The target is the RusA family crossover junction endodeoxyribonuclease from Pricia antarctica.

Target sequence: MKLTLPLPPSDNERLIVAWRQRRMILSKKYRDYKTTATSIILEQNPALFTQPLFAPTFENQLPIYIIFYLKDKRRDASDMLKCLLDVMKTLIYTDDKWVVPIFVAPYRIDKENPRVEVEISGGKDYI

Starting nanobody, numbered sequentially along the chain: QVQLQESGGGSVQAGGSLKLSCAASGRPLSRAMMGWFRQAPGQDREFVATISPSGTTSYADSVKGRFTISRDNAKNTGYLQMNSLKPEDTAVYYCAAKYPFDPRTGEPPLYWGQGTQVTVSS

In silico complex, binder last:
């Protein structure tokens, strides 16, 4: 399975303080991203409409191969990983415990089309 | 919390047309990926068509060019126009809606209709 998604929010942008309830809640920025990413994932992979394709275990771990295309050099790509994995949880895979993120290329710059490209193994081993 | 009700099924002869409707209540279809699926006797439920919140459509190869998915957000209703029907299109047709997430669980909830029978005679 191959996906192309917009760059996710940074990890520190996923949650905000709900001061009246004294708890953390999902930010509007993250909720908007999840809405967009869910639509893209389902448009590219209609089989995910009904249930996740993967249920990773320790014995059958799920490698996810990742390439970030940044807009510029100011953003740290590692700060986007939490939101990226979270948007795919319960959609592509049941749980992220045995998901193995693998960066297969150096970070790239594409000012005109910033994105993340993801390949989920249907036939690749670990590096 | 979301209920989907299909209508417009029935019997037609090969080459005929039908239009299915899926009325939703509880949450706006404008925020969901809406889809049609079908199940023939003794077969698994198969994908037919989807429409995204932005209006992007996708079709199974077996129905491409014959079926058209659409949505009326003001009526909270989805549609499947089925033209040039073949006997192999005979199935129970289900509408489904998948929302981006449920605030209580964080999971993308999936809702199904009850199904409507489509029968295409030779």
């Amino acid at each position: 399975m191959k996906l192309t998604l917009p760059l996710p929010p940074s990890d520190n942008e996923r949650l905000i303080v709900a001061w009246r309830q004294r708890r953390m809640i999902l930010s509007k920025k993250y909720r908007d991203y999840k809405t967009t990413a869910t639509s893209i994932i389902l448009e590219q992979n209609p089989a995910l409409f009904t249930q996740p394709l993967f249920a990773p275990t320790f014995e059958n771990q799920l490698p996810i191969y990742i390439i970030f295309y940044l807009k510029d050099k100011r953003r740290d790509a590692s700060d986007m990983l939490k939101c990226l994995l979270d948007v795919m949880k319960t959609l592509i895979y049941t749980d992220d415990k045995w998901v193995v993120p693998i960066f297969v290329a150096p970070y790239r710059i594409d000012k005109e089309n910033p994105r993340v490209e993801v390949e989920i193994s249907g036939g690749k081993d670990y590096i | 919390q979301v209920q989907l009700q299909e209508s417009g099924g029935g019997s037609v002869q090969a080459g005929g047309s039908l239009k299915l409707s899926c009325a939703a209540s509880g949450r706006p279809l404008s925020r969901a990926m809406m889809g049609w699926f079908r199940q023939a006797p003794g077969q698994d439920r198969e994908f037919v068509a989807t429409i995204s919140p932005s209006g992007t459509t996708s079709y199974a190869d077996s129905v491409k060019g014959r079926f058209t998915i659409s949505r009326d957000n003001a009526k909270n209703t989805g549609y499947l126009q089925m033209n040039s029907l073949k006997p192999e299109d005979t199935a129970v047709y289900y509408c489904a809606a998948k929302y981006p997430f449920d605030p209580r669980t964080g999971e993308p909830p999936l809702y199904w209709g009850q199904g409507t029978q489509v029968t295409v005679s030779s």

All structures, and every gain, loss or tie in binding, are computed rather than measured.

## Design 1

Which binds the target more strongly, the M34I variant or the starting nanobody?

Neither; they are predicted to be about equivalent, so the start remains the current lead. Methionine and isoleucine at this CDR1 position both only graze target F49, which may be why the swap matters little. Elsewhere, binder R31 gains a hydrogen bond to target T35, while binder F101 loses contact with target K34.

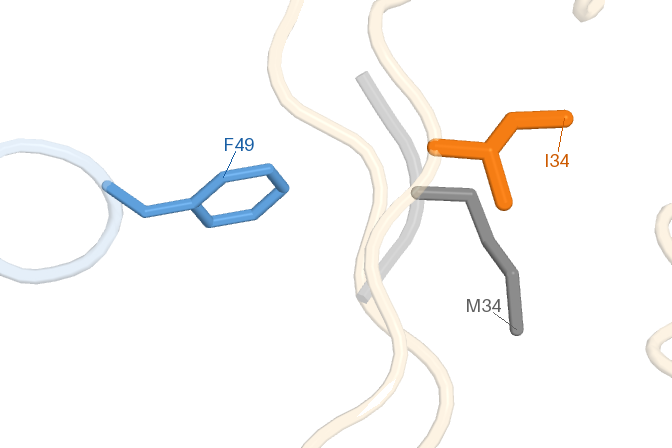
M34I near target F49, with the old side chain gray, the new one orange and target residues blue. Each close-up shows one of several predicted models, with close polar atoms joined by dashes; some don't hold up in repeat predictions, and the text doesn't count them.

## Design 2

Is M34I+G35L better than, worse than or tied with the current lead?

Worse, by prediction. Both CDR1 positions lie at the edge of target F49, and the variant cannot be placed reliably on the target. Since M34I alone is neutral, G35L is the likely cause, perhaps because leucine needs room that glycine does not.

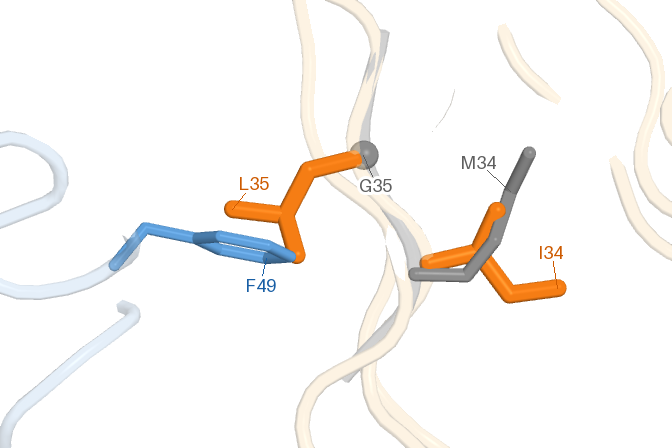
M34I+G35L near target F49, with the variant laid onto the earlier design's pose.

## Design 3

Would swapping the current lead for T56D+S58R+K98P improve binding?

No, it is a predicted setback, with no dependable binding pose. In the lead, K98 in CDR3 rests against target L42 and F49 and hydrogen bonds to the backbone of target L48 and F49. Proline can donate no such bonds. In CDR2, T56D puts a negative charge beside target E43, and S58R enlarges a residue that skims target E43 and P46. Any of these could contribute.

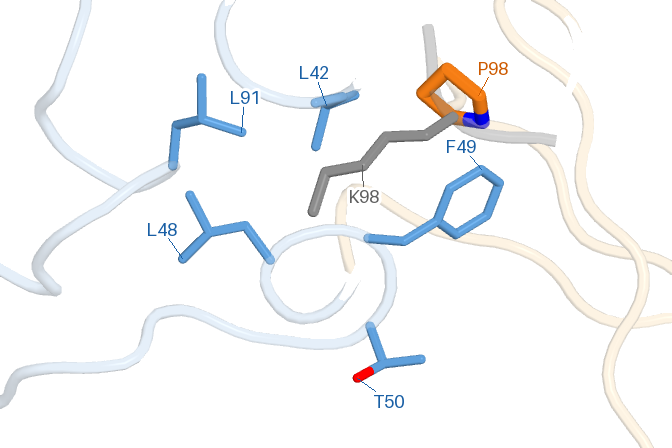
K98P overlaid on the earlier pose, near target L42, L48 and F49.

## Design 4

If G35A+S52Y+A97S+P108D were the only difference from the current lead, would binding stay the same?

No, it is expected to decrease, and the pose becomes uncertain. S52Y replaces a small CDR2 hydrogen-bond partner of target E43 with a bulky ring, and P108D removes a CDR3 proline that sits against target T90. Binder G35 and A97 only brush target F49. The four effects cannot be separated.

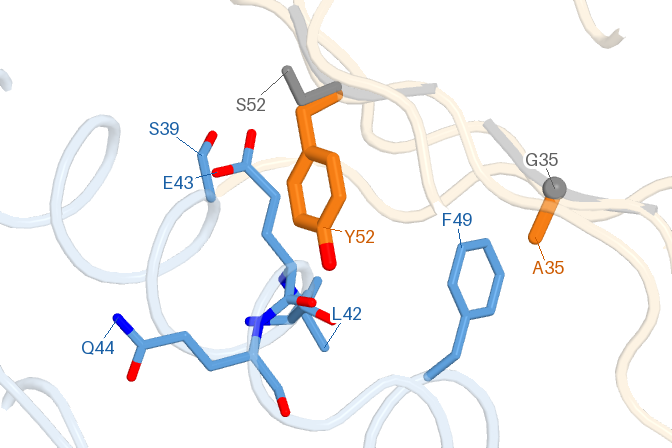
S52Y and G35A overlaid on the earlier pose, near target S39, L42, E43 and F49.

## Design 5

How does T56V+P100L rank against the current lead?

The variant is predicted to bind more strongly and becomes the current lead. In CDR3, P100 touches only target T35, whereas leucine reaches T35, T38 and S39 along the target helix. In CDR2, V56 keeps threonine's contact with target E43. Wider coverage of the helix plausibly explains the gain, though neither edit is tested alone. Binder K98 gives up its hydrogen bond to the backbone of target L48.

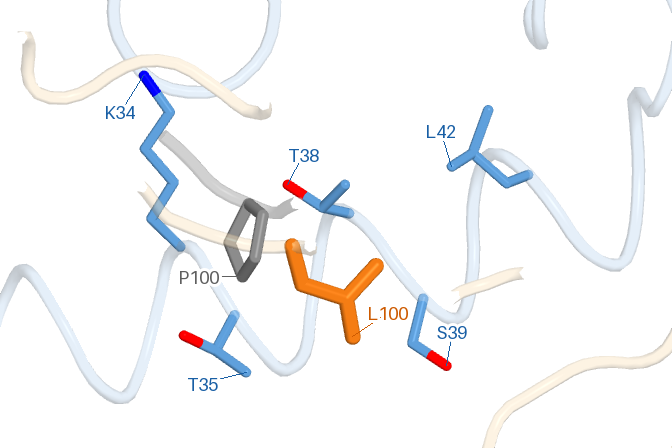
P100L beside target T35, T38 and S39.

## Design 6

Which word fits S58L+K98V+L110M: better, worse or tie?

Worse, by a large predicted margin, and no reliable pose emerges. Valine lacks the reach of binder K98 toward target L42 and cannot reproduce its hydrogen bond to the backbone of target F49. L110M also alters a CDR3 contact with target F49 and T50, so two edits may disturb one patch. Binder S58 has only a faint contact with target P46 to lose.

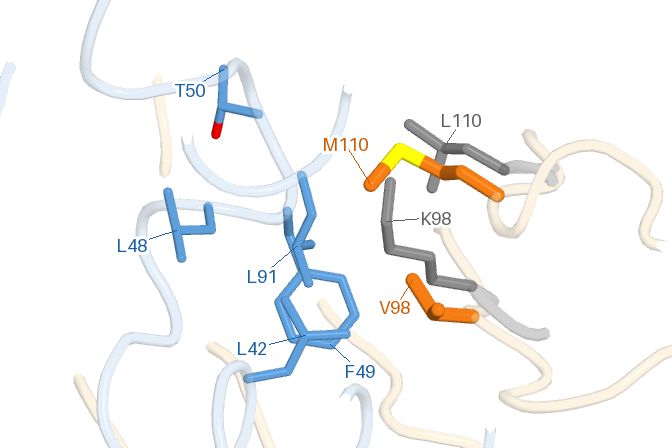
K98V and L110M with target L42, F49 and T50.

## Design 7

Would S58L+G106Y be an upgrade on the current lead?

No, predicted binding falls. Binder L58 now lies against target P46, and Y106 in CDR3 adds contact with target L26 while keeping glycine's backbone hydrogen bond to target K34. These contacts do not explain the loss, and they show that touching more of the target need not help.

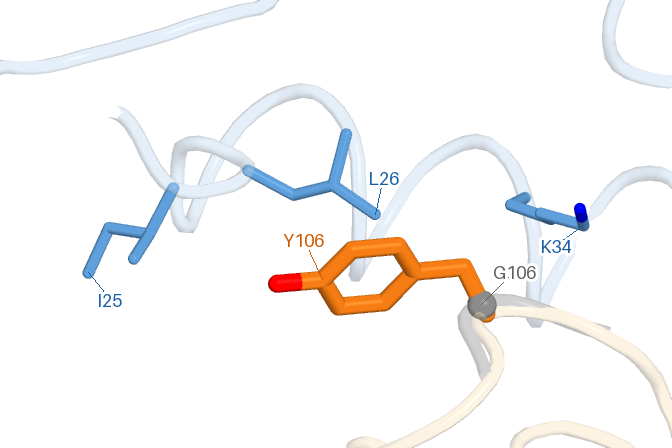
G106Y near target I25, L26 and K34.

## Design 8

With S54K+V56A+S58Y+K98N as the only change, would binding hold steady?

No, it is predicted to drop sharply, leaving no trustworthy pose. In the lead's CDR2, S54 hydrogen bonds to target E43, V56 leans on that glutamate, and S58 grazes target P46. All three change here. Asparagine at binder position 98 is also probably too short to lie across target L42 and F49 as lysine does.

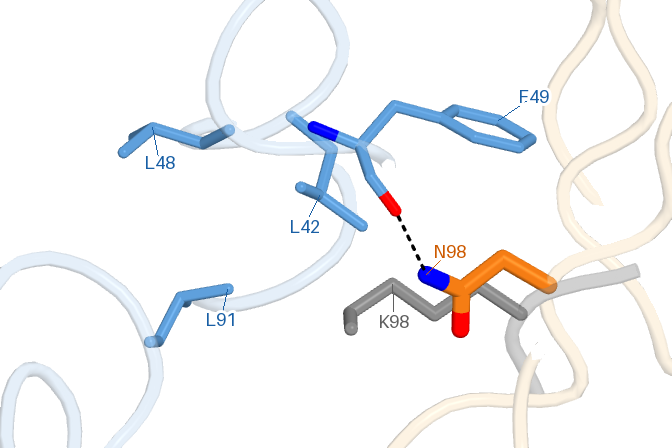
K98N with target L42, L48, F49 and L91.

## Design 9

Which is the stronger binder, G35K+S54G or the current lead?

The lead, according to the prediction; the variant has no convincing placement. S54G removes a hydroxyl that bonds to target E43, and G35K introduces a long, charged chain near the nonpolar ring of target F49. Leucine, alanine and lysine at binder position 35 all accompany losses, suggesting that space there is tight.

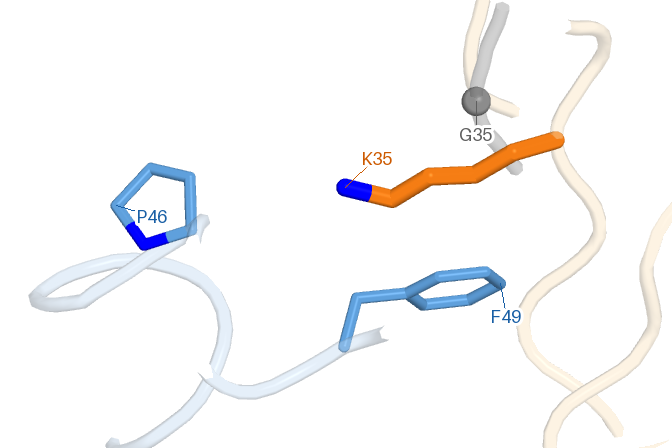
G35K near target P46 and F49.

## Design 10

Does M33V+S58N+E107Q count as better, worse or a tie?

Better, as computed, and it becomes the current lead. Where serine hardly touches, binder N58 hydrogen bonds to the backbone of target E43 and rests on P46. Leucine at this position also reaches P46, but has no amide to make that bond. In CDR3, Q107 trades a salt bridge with target K34 for a hydrogen bond and keeps both its bond and its packing with target T90. In CDR1, the shorter V33 retains target L42 and F49 but lets go of E43. The new backbone bond is an appealing explanation, though no edit is isolated.

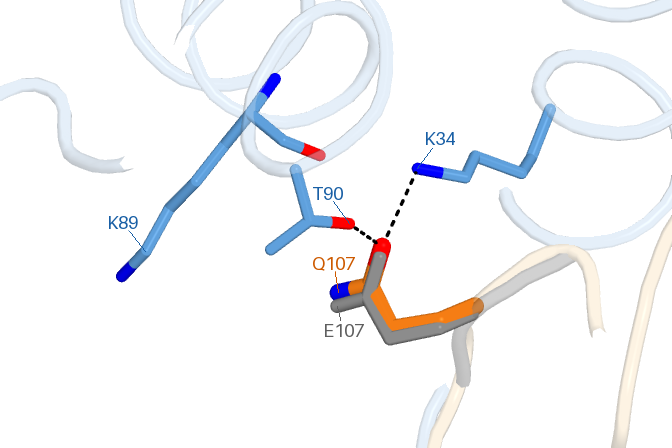
E107Q with target K34, K89 and T90.

## Design 11

Would replacing the current lead with the S54R variant improve binding?

Yes, it is a predicted improvement, and S54R is carried forward. Serine offers target E43 a hydrogen bond, whereas arginine lies against it and forms a salt bridge. This lone edit earns the credit, probably because it adds both opposite charge and contact surface.

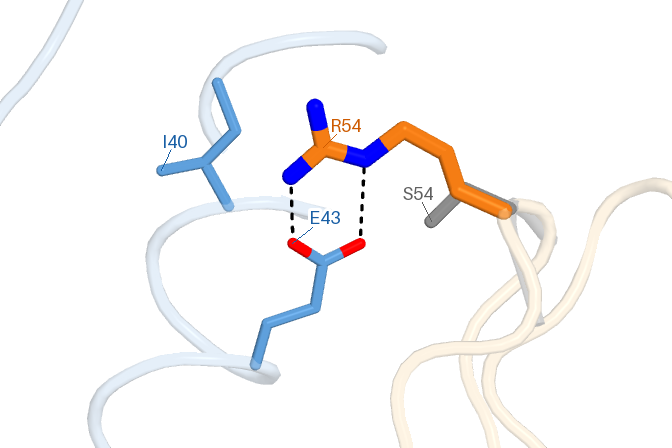
S54R beside target I40 and E43.

## Design 12

If only P53G+K98Y+L100V set a variant apart from the current lead, would binding be unchanged?

No, modelled binding decreases greatly, and the pose is unresolved. A rigid tyrosine seems ill suited to mimic binder K98's bond to the backbone of target F49. Valine has less reach than L100 along target T35, T38 and S39. Binder P53 scarcely meets target S39, but glycine could loosen CDR2. The blame may be shared.

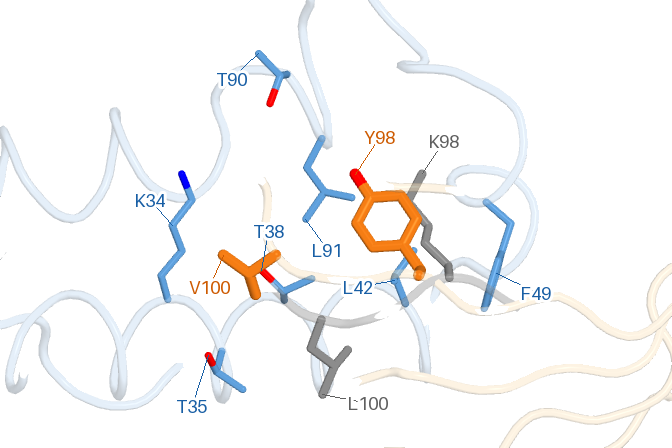
K98Y and L100V with target T35, T38, L42 and F49.

## Design 13

Between L100F and the current lead, which binds more strongly?

The lead, by a wide predicted margin. Phenylalanine keeps target T35 and T38 but loses S39. Its CDR3 neighbors suffer too: F101 and Q107 lose their hold on target K34, and P108 loses contact with target T38. The larger, flat ring apparently unsettles a loop that fits well around leucine.

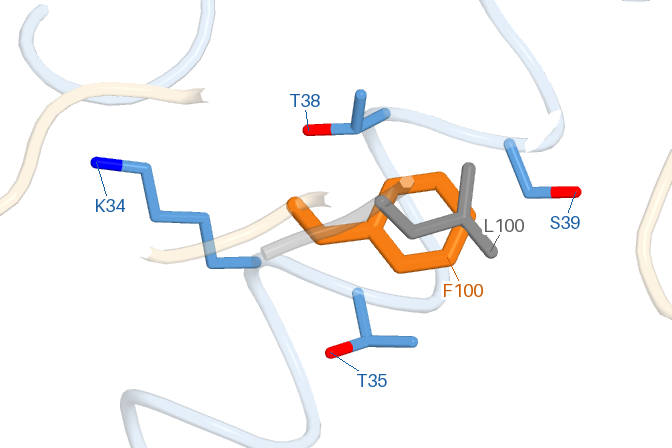
L100F beside target K34, T35, T38 and S39.

## Design 14

Better, worse or tie: which describes V33F+S52W?

Far worse in the prediction, with no credible pose. Binder V33 nestles against target L42 and F49, and binder S52 hydrogen bonds to target E43. Two large rings probably crowd this part of the helix, and the serine hydroxyl is gone as well.

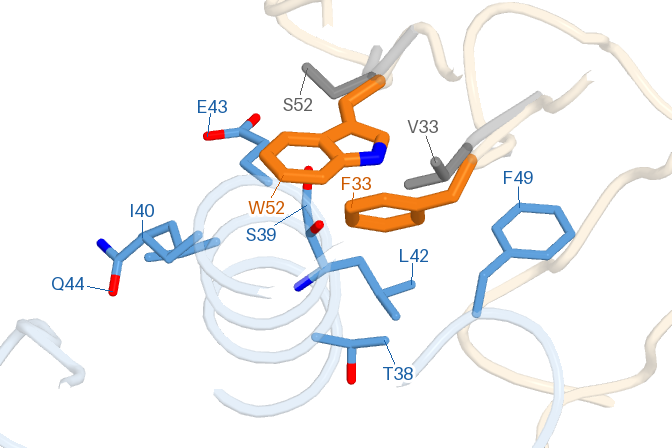
V33F+S52W overlaid on the earlier pose, near target S39, L42, E43 and F49.

## Design 15

Would moving to L29I+R31D+P103E+P109V improve on the current lead?

Yes, predicted binding improves, and this variant becomes the current lead. In CDR3, P103 has no stable contact, but glutamate there forms a salt bridge with target R31. Binder positions 29 and 31 in CDR1 and 109 in CDR3 make no lasting contact before or after. The new charge pair is the likeliest cause, although the other edits could act through loop shape or overall charge.

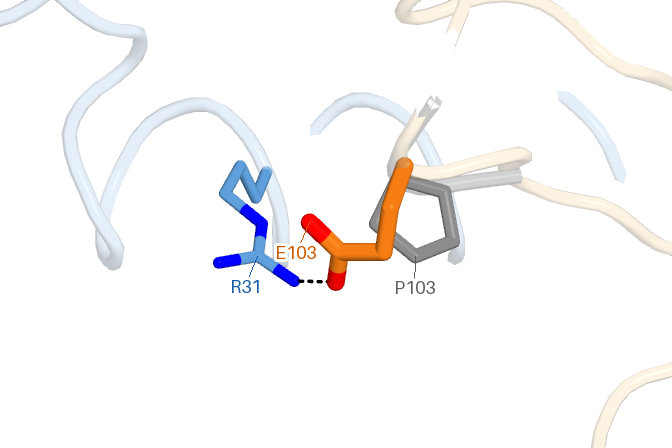
P103E with target R31.

## Design 16

Would binding remain the same with R54K+A96L+F101A+L110Y added to the current lead?

No, it is expected to fall steeply, and the variant finds no clear pose. F101A strips away a ring that contacts target L26, R31 and K34. A96L and L110Y enlarge two CDR3 residues already against target F49, which may crowd it. R54K keeps the positive charge facing target E43 but changes its geometry. No single culprit can be identified.

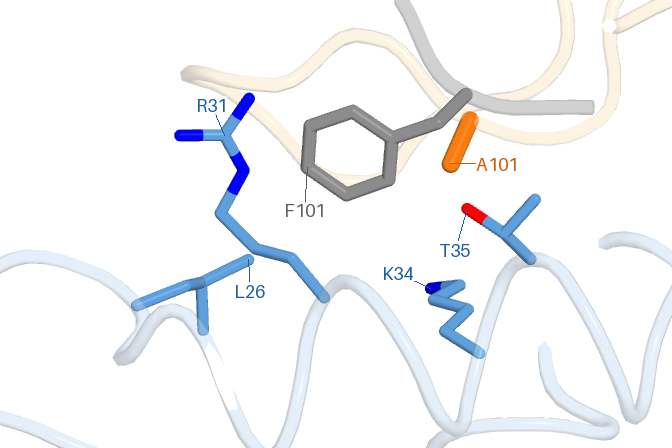
F101A overlaid on the earlier pose, near target L26, R31, K34 and T35.

## Design 17

Which ranks higher for binding, S52I+P53D+R54Y+V56I or the current lead?

The lead is predicted to be far stronger. Binder I52 touches target S39 instead of bonding to E43, and Y54 loses arginine's salt bridge without gaining a steady contact. Binder D53 loses proline's faint touch on target S39, leaving only I56 of the four against E43. In CDR3, L100, Q107 and P108 lose target S39, K34 and T38 respectively. Removing the polar partners of E43 plausibly disturbs the wider interface.

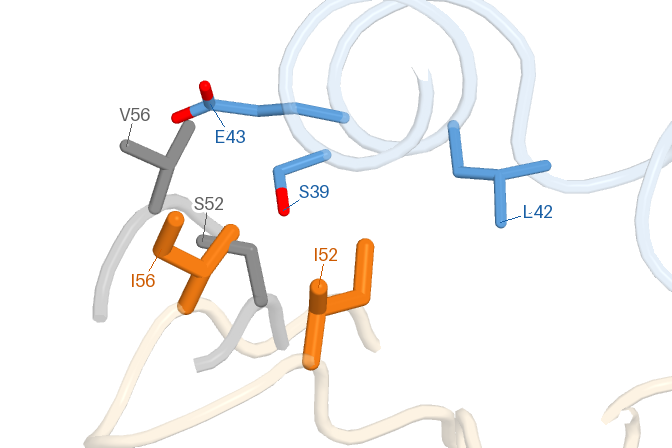
S52I and V56I with target S39, L42 and E43.

## What the predictions favor

Design 15 is the best overall, with a confidently modelled interface and far better predicted binding than the start. It carries L29I+R31D+M33V+S54R+T56V+S58N+P100L+P103E+E107Q+P109V.

Final sequence: QVQLQESGGGSVQAGGSLKLSCAASGRPISDAVMGWFRQAPGQDREFVATISPRGVTNYADSVKGRFTISRDNAKNTGYLQMNSLKPEDTAVYYCAAKYLFDERTGQPVLYWGQGTQVTVSS

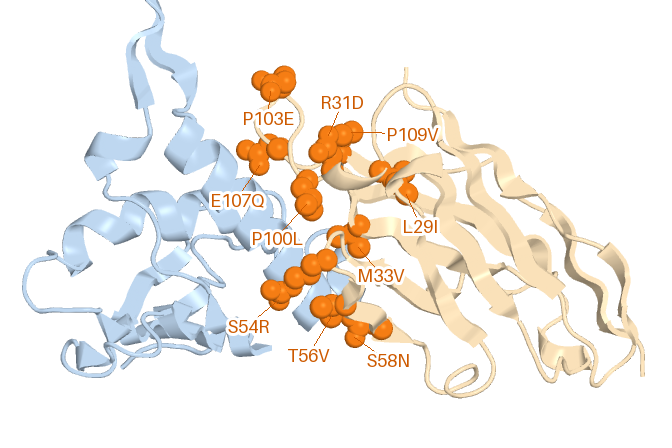
The final complex, with the target pale blue, the binder pale orange and side chains that differ from the start as orange spheres.

Around target F49, the predictions favor a snug, mostly nonpolar cradle of binder V33, F37, T50, A96 and L110, flanked by framework F47 on target P46 and W112 on target T50. Binder K98 adds a long chain for packing and an amine for the backbone of target F49. Every design replacing K98 or G35 fares worse, though always alongside other edits.

At target E43, they favor polar partners from CDR2: a small hydroxyl at S52, a positive charge at R54 and a backbone-binding amide at N58, with V56 packed alongside. Earlier along the target helix, they favor CDR3's leucine at 100 across target T35, T38 and S39, an aromatic ring at 101, and an acid at 103 facing target R31. Binder G106 and Q107 supply hydrogen bonds to target K34, and Q107 also bonds to target T90.

The predictions argue against bulky rings at binder positions 33, 52 and especially 100, extra bulk around target F49, and removing the polar partners of target E43.